The target is NinG, a recombination protein of lambda-type bacteriophages. Its binding site is built mostly from helices and loops, with arginines and lysines surrounding a small hydrophobic patch.

Target sequence: MNAYIRERDRHLPCVSCGTFDSAQWDAGHYRTTAAAPQLRFDERNIHKQCVVCNQYKSGNLVPYRVELINRIGQEAVDEIESNHSRHRWTVEECKAIKAEYQQKLKDLRNSRSEAA

The starting design is a helical minibinder of 93 residues: GLEETLEAVEEILENLDELFYAEDKSDLIRFLQEALDMAYEYASDDIAEIAQDALSAAVMSDDEDEEKDYEFIKSNLEKVAELLKEKIEEENQ

Predicted complex (target, then binder):
Amino acid sequence: MNAYIRERDRHLPCVSCGTFDSAQWDAGHYRTTAAAPQLRFDERNIHKQCVVCNQYKSGNLVPYRVELINRIGQEAVDEIESNHSRHRWTVEECKAIKAEYQQKLKDLRNSRSEAA
Amino acid sequence: GLEETLEAVEEILENLDELFYAEDKSDLIRFLQEALDMAYEYASDDIAEIAQDALSAAVMSDDEDEEKDYEFIKSNLEKVAELLKEKIEEENQ
Repeated sequence: MNAYIRERDRHLPCVSCGTFDSAQWDAGHYRTTAAAPQLRFDERNIHKQCVVCNQYKSGNLVPYRVELINRIGQEAVDEIESNHSRHRWTVEECKAIKAEYQQKLKDLRNSRSEAA
Repeated sequence: GLEETLEAVEEILENLDELFYAEDKSDLIRFLQEALDMAYEYASDDIAEIAQDALSAAVMSDDEDEEKDYEFIKSNLEKVAELLKEKIEEENQ
């Protein structure tokens, strides 16, 4: 899933600070997996983020939210923030998500390769 | 109990190189699931969610992020062990 998020957002800057310049890119969660485990694999909750913001500024969440509204809209952000339906993910669910996003990554790379 | 949960987590940490870099991570995943179940039963939801992050990373791991996935699993398990030790000390007070 992380590789898919980085590929989806490859032409976008860091969601929180707006830099285009990072040695490495993370797939940063808006609502953390500890605070909102049910959103652990929600694409709307995960965006490309520079290492500084994600790892050294604890996700840099205030500017993150501002840009998140621009990317997915106020209604989607409100849904993410109001979702308190905690969920315990099974190994089988995680395997299904892995397979889904491996296929989505392959398709996305193929479509970009063919268009170039 | 808590002590058995801590022992399970520490055993995974001691063998993480072999478990993670094995051709098949199924042993790692099985041991993480067992530790997670114990964390829910004997520790707390907060501790268990950190263990869940380790388990999810082991299942989701791929070749593009292998070193990052290893360090993330190790870091989460070290945090779980630290919190379990604190909880055991609190119960012994």

All structures and changes in binding described here are computed predictions, and none has been measured. Each design edits the parent sequence, meaning the best binder so far.

Q: What happens with glutamate in place of Gln52 and tyrosine in place of Leu55? The original residues, in the binder's third helix, rest against target Arg40 and Val91, respectively.

A: The design ranks far worse and is dropped. No reliable complex is predicted, so neither edit can be singled out.

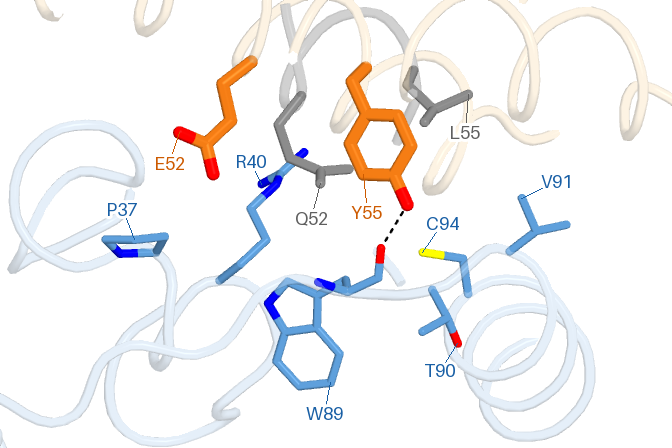
Glutamate in place of Gln52 and tyrosine in place of Leu55, with old side chains gray, new ones orange and target residues, including Arg40 and Val91, blue. These views use one predicted model apiece and draw its polar contacts as dashes; the text counts only contacts that most of the models share.

Q: What about leucine in place of Met60, a third-helix residue touching target Met1, Phe41, Ile97 and Lys98?

A: This edit is expected to help, and it joins the parent sequence. Leu60 sits against target Phe41, Cys94 and Lys98, while binder Glu49 gains contact with target Ala34. The shorter, branched side chain may fit this hydrophobic patch more snugly than flexible methionine.

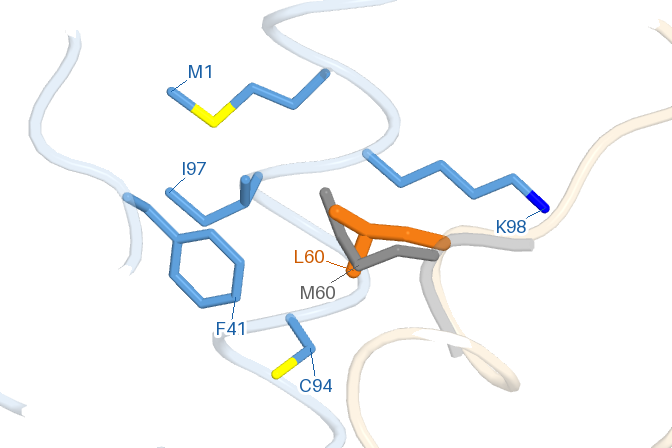
Leucine in place of Met60, beside target Met1, Phe41, Cys94, Ile97 and Lys98.

Q: How does the binder fare with tryptophan in place of Gln52 and aspartate in place of Val59? Gln52 meets target Arg40, while Val59, further along the helix, touches target Val91, Cys94 and Lys95 and makes a backbone hydrogen bond to Lys98.

A: It ranks far worse, with no dependable placement on the target. Burying a charge at valine's position is a plausible cause, though the bulky tryptophan may also contribute.

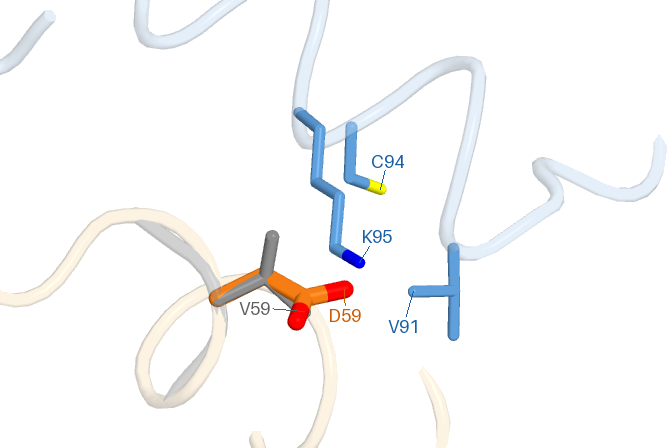
Aspartate in place of Val59, overlaid on the earlier pose near target Val91, Cys94 and Lys95.

Q: What about phenylalanine in place of Val59 and arginine in place of Leu60? Together, the old pair covers the target patch around Phe41, Val91 and Cys94.

A: These edits are expected to hurt greatly, and the binding arrangement becomes uncertain. The patch may lack room for a ring or be poorly suited to a positive charge.

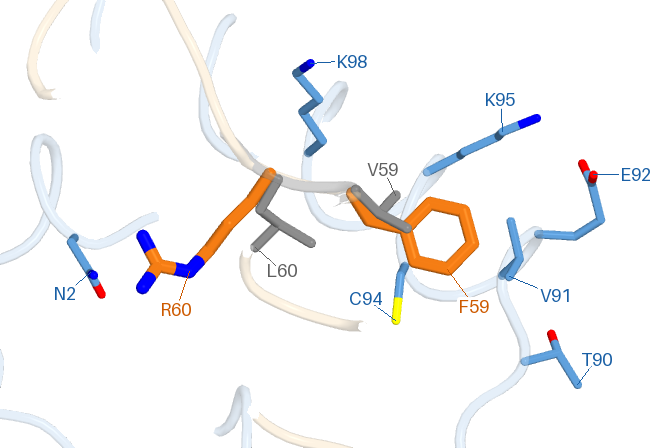
Phenylalanine in place of Val59 and arginine in place of Leu60, overlaid on the earlier pose near target Val91, Cys94, Lys95 and Lys98.

Q: What follows from leucine in place of Tyr40 and glycine in place of Asp65? Tyr40, in the binder's second helix, leans on target Arg88, and Asp65, in a loop, forms a salt bridge with target Arg6.

A: The design ranks far worse and yields no trustworthy complex. Losing either arginine partner, the aromatic ring or the acid, could be responsible.

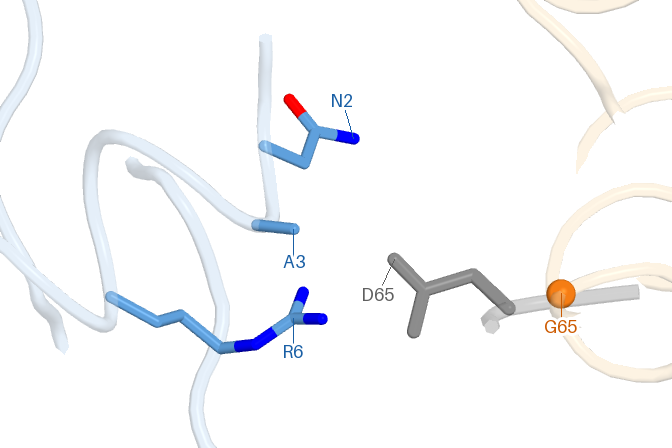
Glycine in place of Asp65, overlaid on the earlier pose near target Asn2, Ala3 and Arg6.

Q: How about tyrosine in place of Asp46 and glutamine in place of Lys68? Asp46, in the third helix, has no steady partner. Lys68, in the fourth, pairs with target Asp26 and hydrogen-bonds to the backbone of target Trp25, close to the positive Arg6.

A: This design ranks better, and both edits enter the parent sequence. Tyr46 lies against target Ala34, while Gln68 only grazes target Arg6, Gln24 and Trp25. Added packing, relief of charge repulsion or both may outweigh the lost bonds.

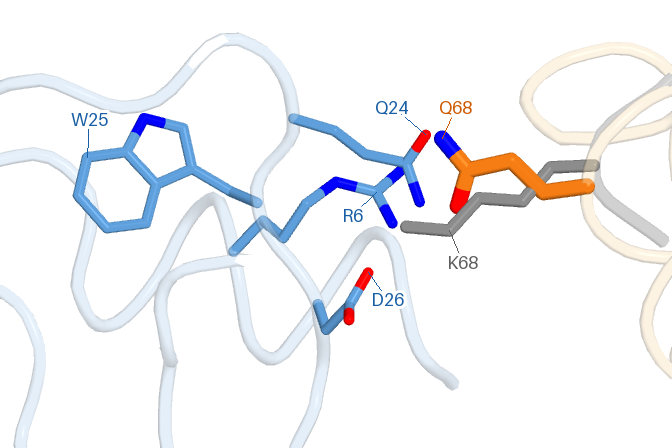
Glutamine in place of Lys68, beside target Arg6, Gln24, Trp25 and Asp26.

Q: What happens with glutamate in place of Asp45 and asparagine in place of Glu49, both in the third helix? Asp45 forms a salt bridge with target Arg88. Glu49 forms them with target Arg40 and Arg86 and also touches Ala34 and Pro37.

A: Together they are expected to hurt badly. Glu45 switches to target Arg86, and Asn49 hydrogen-bonds to the backbone of target Ala34 but makes no salt bridges. The lost charge is a suspect, though this pair alone cannot establish that.

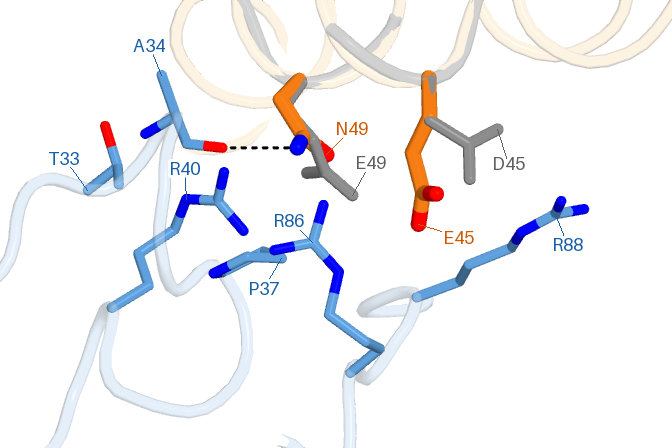
Glutamate in place of Asp45 and asparagine in place of Glu49, near target Ala34, Arg40, Arg86 and Arg88.

Q: What if asparagine in place of Glu49 comes with glutamate in place of Asp37, a second-helix residue with no lasting target contact?

A: Again the design ranks far worse. Glu37 finds no partner, Asn49 lacks the salt bridges, and binder Val59 loses contact with target Val91. Suspicion falls on the shared asparagine.

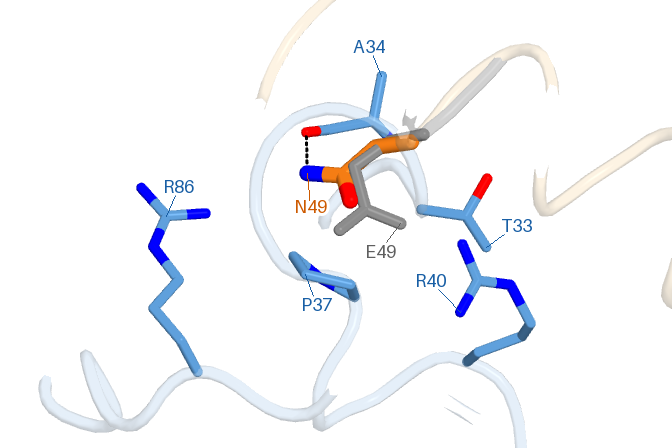
Asparagine in place of Glu49, near target Ala34, Pro37, Arg40 and Arg86.

Q: And asparagine in place of Glu49 alone, at that same position facing target Arg40 and Arg86?

A: By itself, it ranks far worse. Asn49 keeps the packing against target Ala34 and Pro37 and a backbone hydrogen bond with Arg40, and adds a hydrogen bond to Ala34's backbone. These neutral contacts apparently cannot replace a negative charge between the arginines, which could account for the previous two results as well.

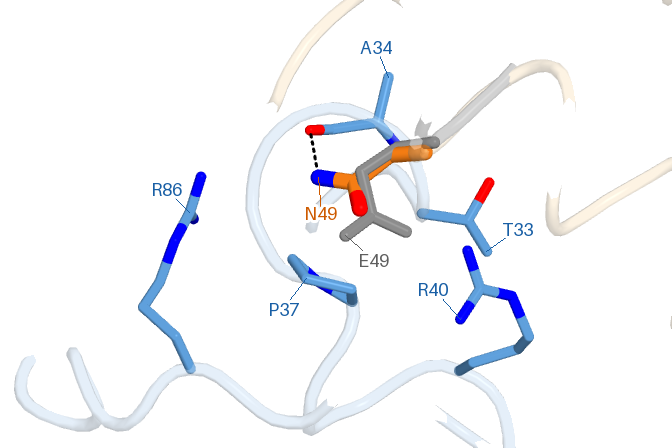
Asparagine in place of Glu49, with target Thr33, Ala34, Pro37, Arg40 and Arg86.

Q: What about asparagine in place of Gln33 and histidine in place of Ala48? Gln33, in the second helix, brushes target Val91, while Ala48, in the third, has no consistent contact.

A: The pair is expected to hurt severely, leaving no convincing bound arrangement. The sparse original contacts do not explain why.

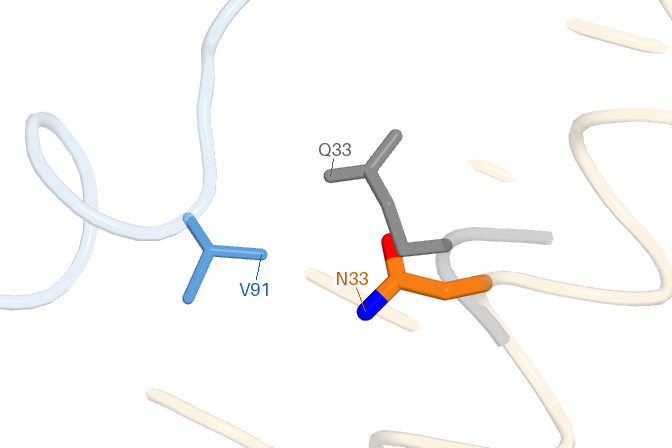
Asparagine in place of Gln33, near target Val91.

Q: What is the effect of alanine in place of Ser56, a third-helix residue in light contact with target Arg40, Phe41 and Cys94?

A: It ranks worse. Ala56 keeps those faint contacts, but binder Glu49 loses its salt bridge to target Arg86 and its backbone hydrogen bond with Arg40. Serine's hydroxyl may help hold that polar network in position.

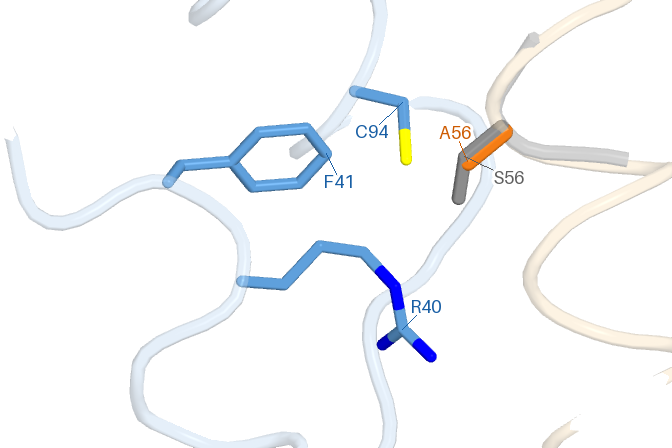
Alanine in place of Ser56, beside target Arg40, Phe41 and Cys94.

Q: How does glutamate in place of Asp45, the partner of target Arg88, fare alone?

A: It ranks about the same, and the parent sequence keeps aspartate. Glu45 pairs with target Arg86 instead, so one salt bridge seems to stand in for the other.

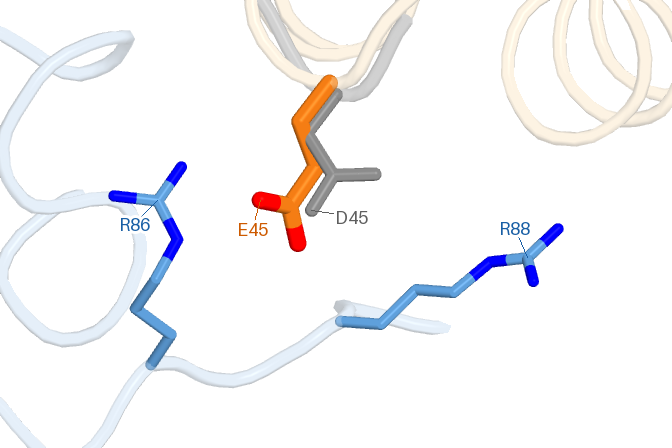
Glutamate in place of Asp45, near target Arg86 and Arg88.

Q: What about phenylalanine in place of Leu55 and methionine in place of Leu60? The first leucine touches target Val91, and the second target Phe41, Cys94 and Lys98.

A: This combination ranks far worse. Both positions keep their partners, and Met60 adds target Ile97. Elsewhere, binder Ile29 parts from target Val91, binder Asp45 from target Arg88, and binder Val59 loses its backbone hydrogen bond to target Lys98. The larger ring may shift the binder, but methionine also undoes an earlier gain.

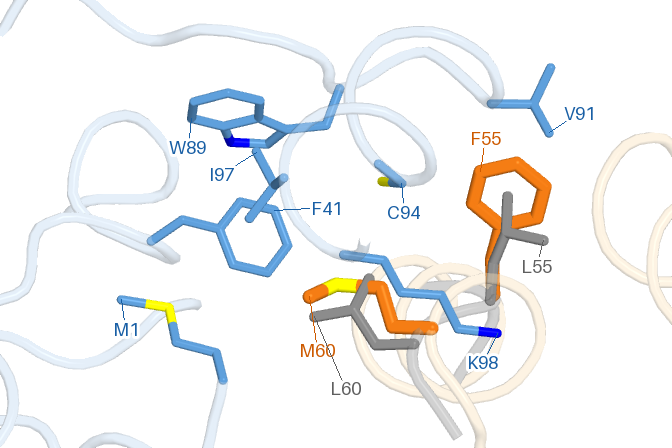
Phenylalanine in place of Leu55 and methionine in place of Leu60, near target Phe41, Val91, Cys94, Ile97 and Lys98.

Q: What happens with proline in place of Asp53, which hydrogen-bonds to target Thr33 and forms a salt bridge with target Arg40?

A: The edit is expected to hurt greatly, and the binder cannot be placed reliably. Proline removes the acid and probably distorts the third helix too.

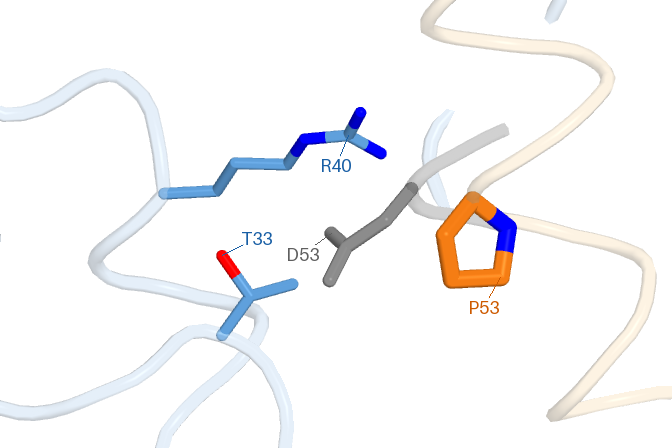
Proline in place of Asp53, beside target Thr33 and Arg40.

Q: How do histidine in place of Ala48 and alanine in place of Ser56 behave together? Ala48 has no steady partner, and Ser56 skims target Arg40, Phe41 and Cys94.

A: The design ranks far worse. His48 reaches target Arg88, and binder Gln52 hydrogen-bonds to the backbone of target Trp89. However, binder Leu60 trades target Cys94 for Ile97, and binder Glu49 loses its backbone bond with target Arg40. The new contacts may come at the price of a poorer overall fit.

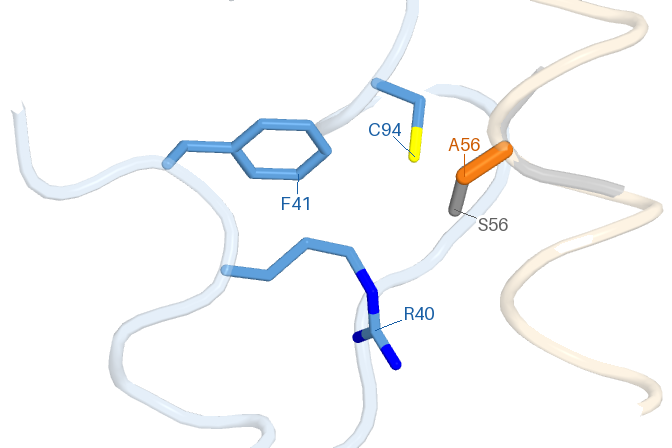
Alanine in place of Ser56, with target Arg40, Phe41 and Cys94.

Q: What does glutamate in place of Asp37, which has no stable target contact, do on its own?

A: The ranking is essentially unchanged, and the edit is not kept. Glu37 also lacks a partner, which probably explains the tolerance, although binder Val59 loses its contact with target Val91.

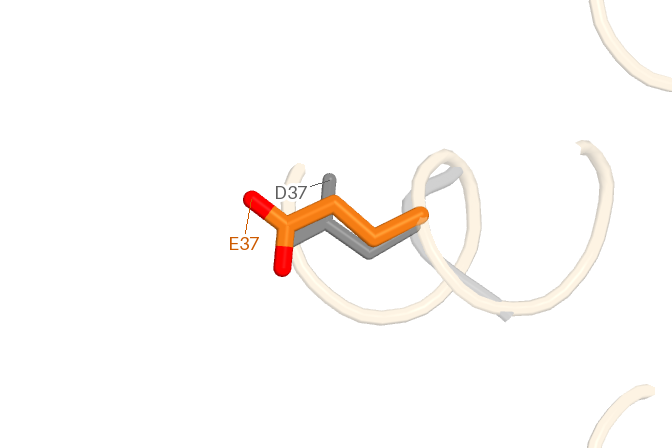
Glutamate in place of Asp37, with no target residue close enough to draw.

The best design overall carries leucine in place of Met60, tyrosine in place of Asp46 and glutamine in place of Lys68. It ranks far better than the start, and its interface is predicted with confidence.

Final sequence: GLEETLEAVEEILENLDELFYAEDKSDLIRFLQEALDMAYEYASDYIAEIAQDALSAAVLSDDEDEEQDYEFIKSNLEKVAELLKEKIEEENQ

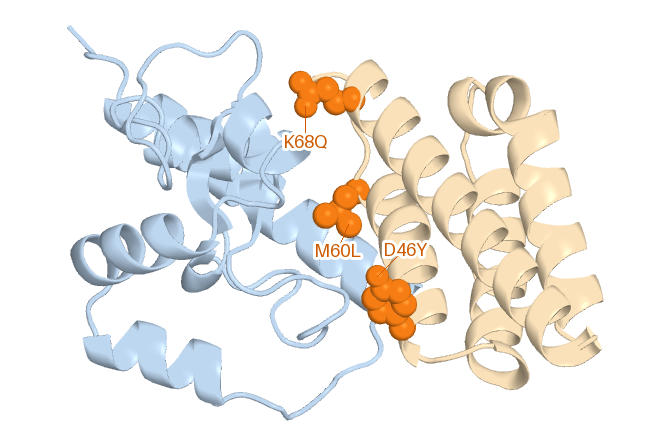
The final complex, with the target pale blue, the binder pale orange and the side chains that differ from the start as orange spheres.

The predictions favor a binder whose third helix offers acids to the target's arginines and compact hydrophobic side chains to the neighboring patch. The clearest need is for binder Glu49, between target Arg40 and Arg86. Binder Asp53 also pairs with target Arg40, and position 45 accepts either acid. Binder Leu55, Val59 and Leu60 cover target Phe41, Val91 and Cys94, with leucine preferred over methionine at 60 and serine over alanine at nearby 56.

Around this core, binder Ile29 and Tyr40 rest on target Val91 and Arg88, while binder Glu64 and Asp65 pair with target Arg109 and Arg6. Tyrosine at 46 and neutral glutamine at 68 are favored as a pair. The predictions argue against removing the charge at 49 or putting proline at 53. They also discourage bulky or charged replacements at 48, 52, 55, 59 and 60, though that evidence comes only from combined edits.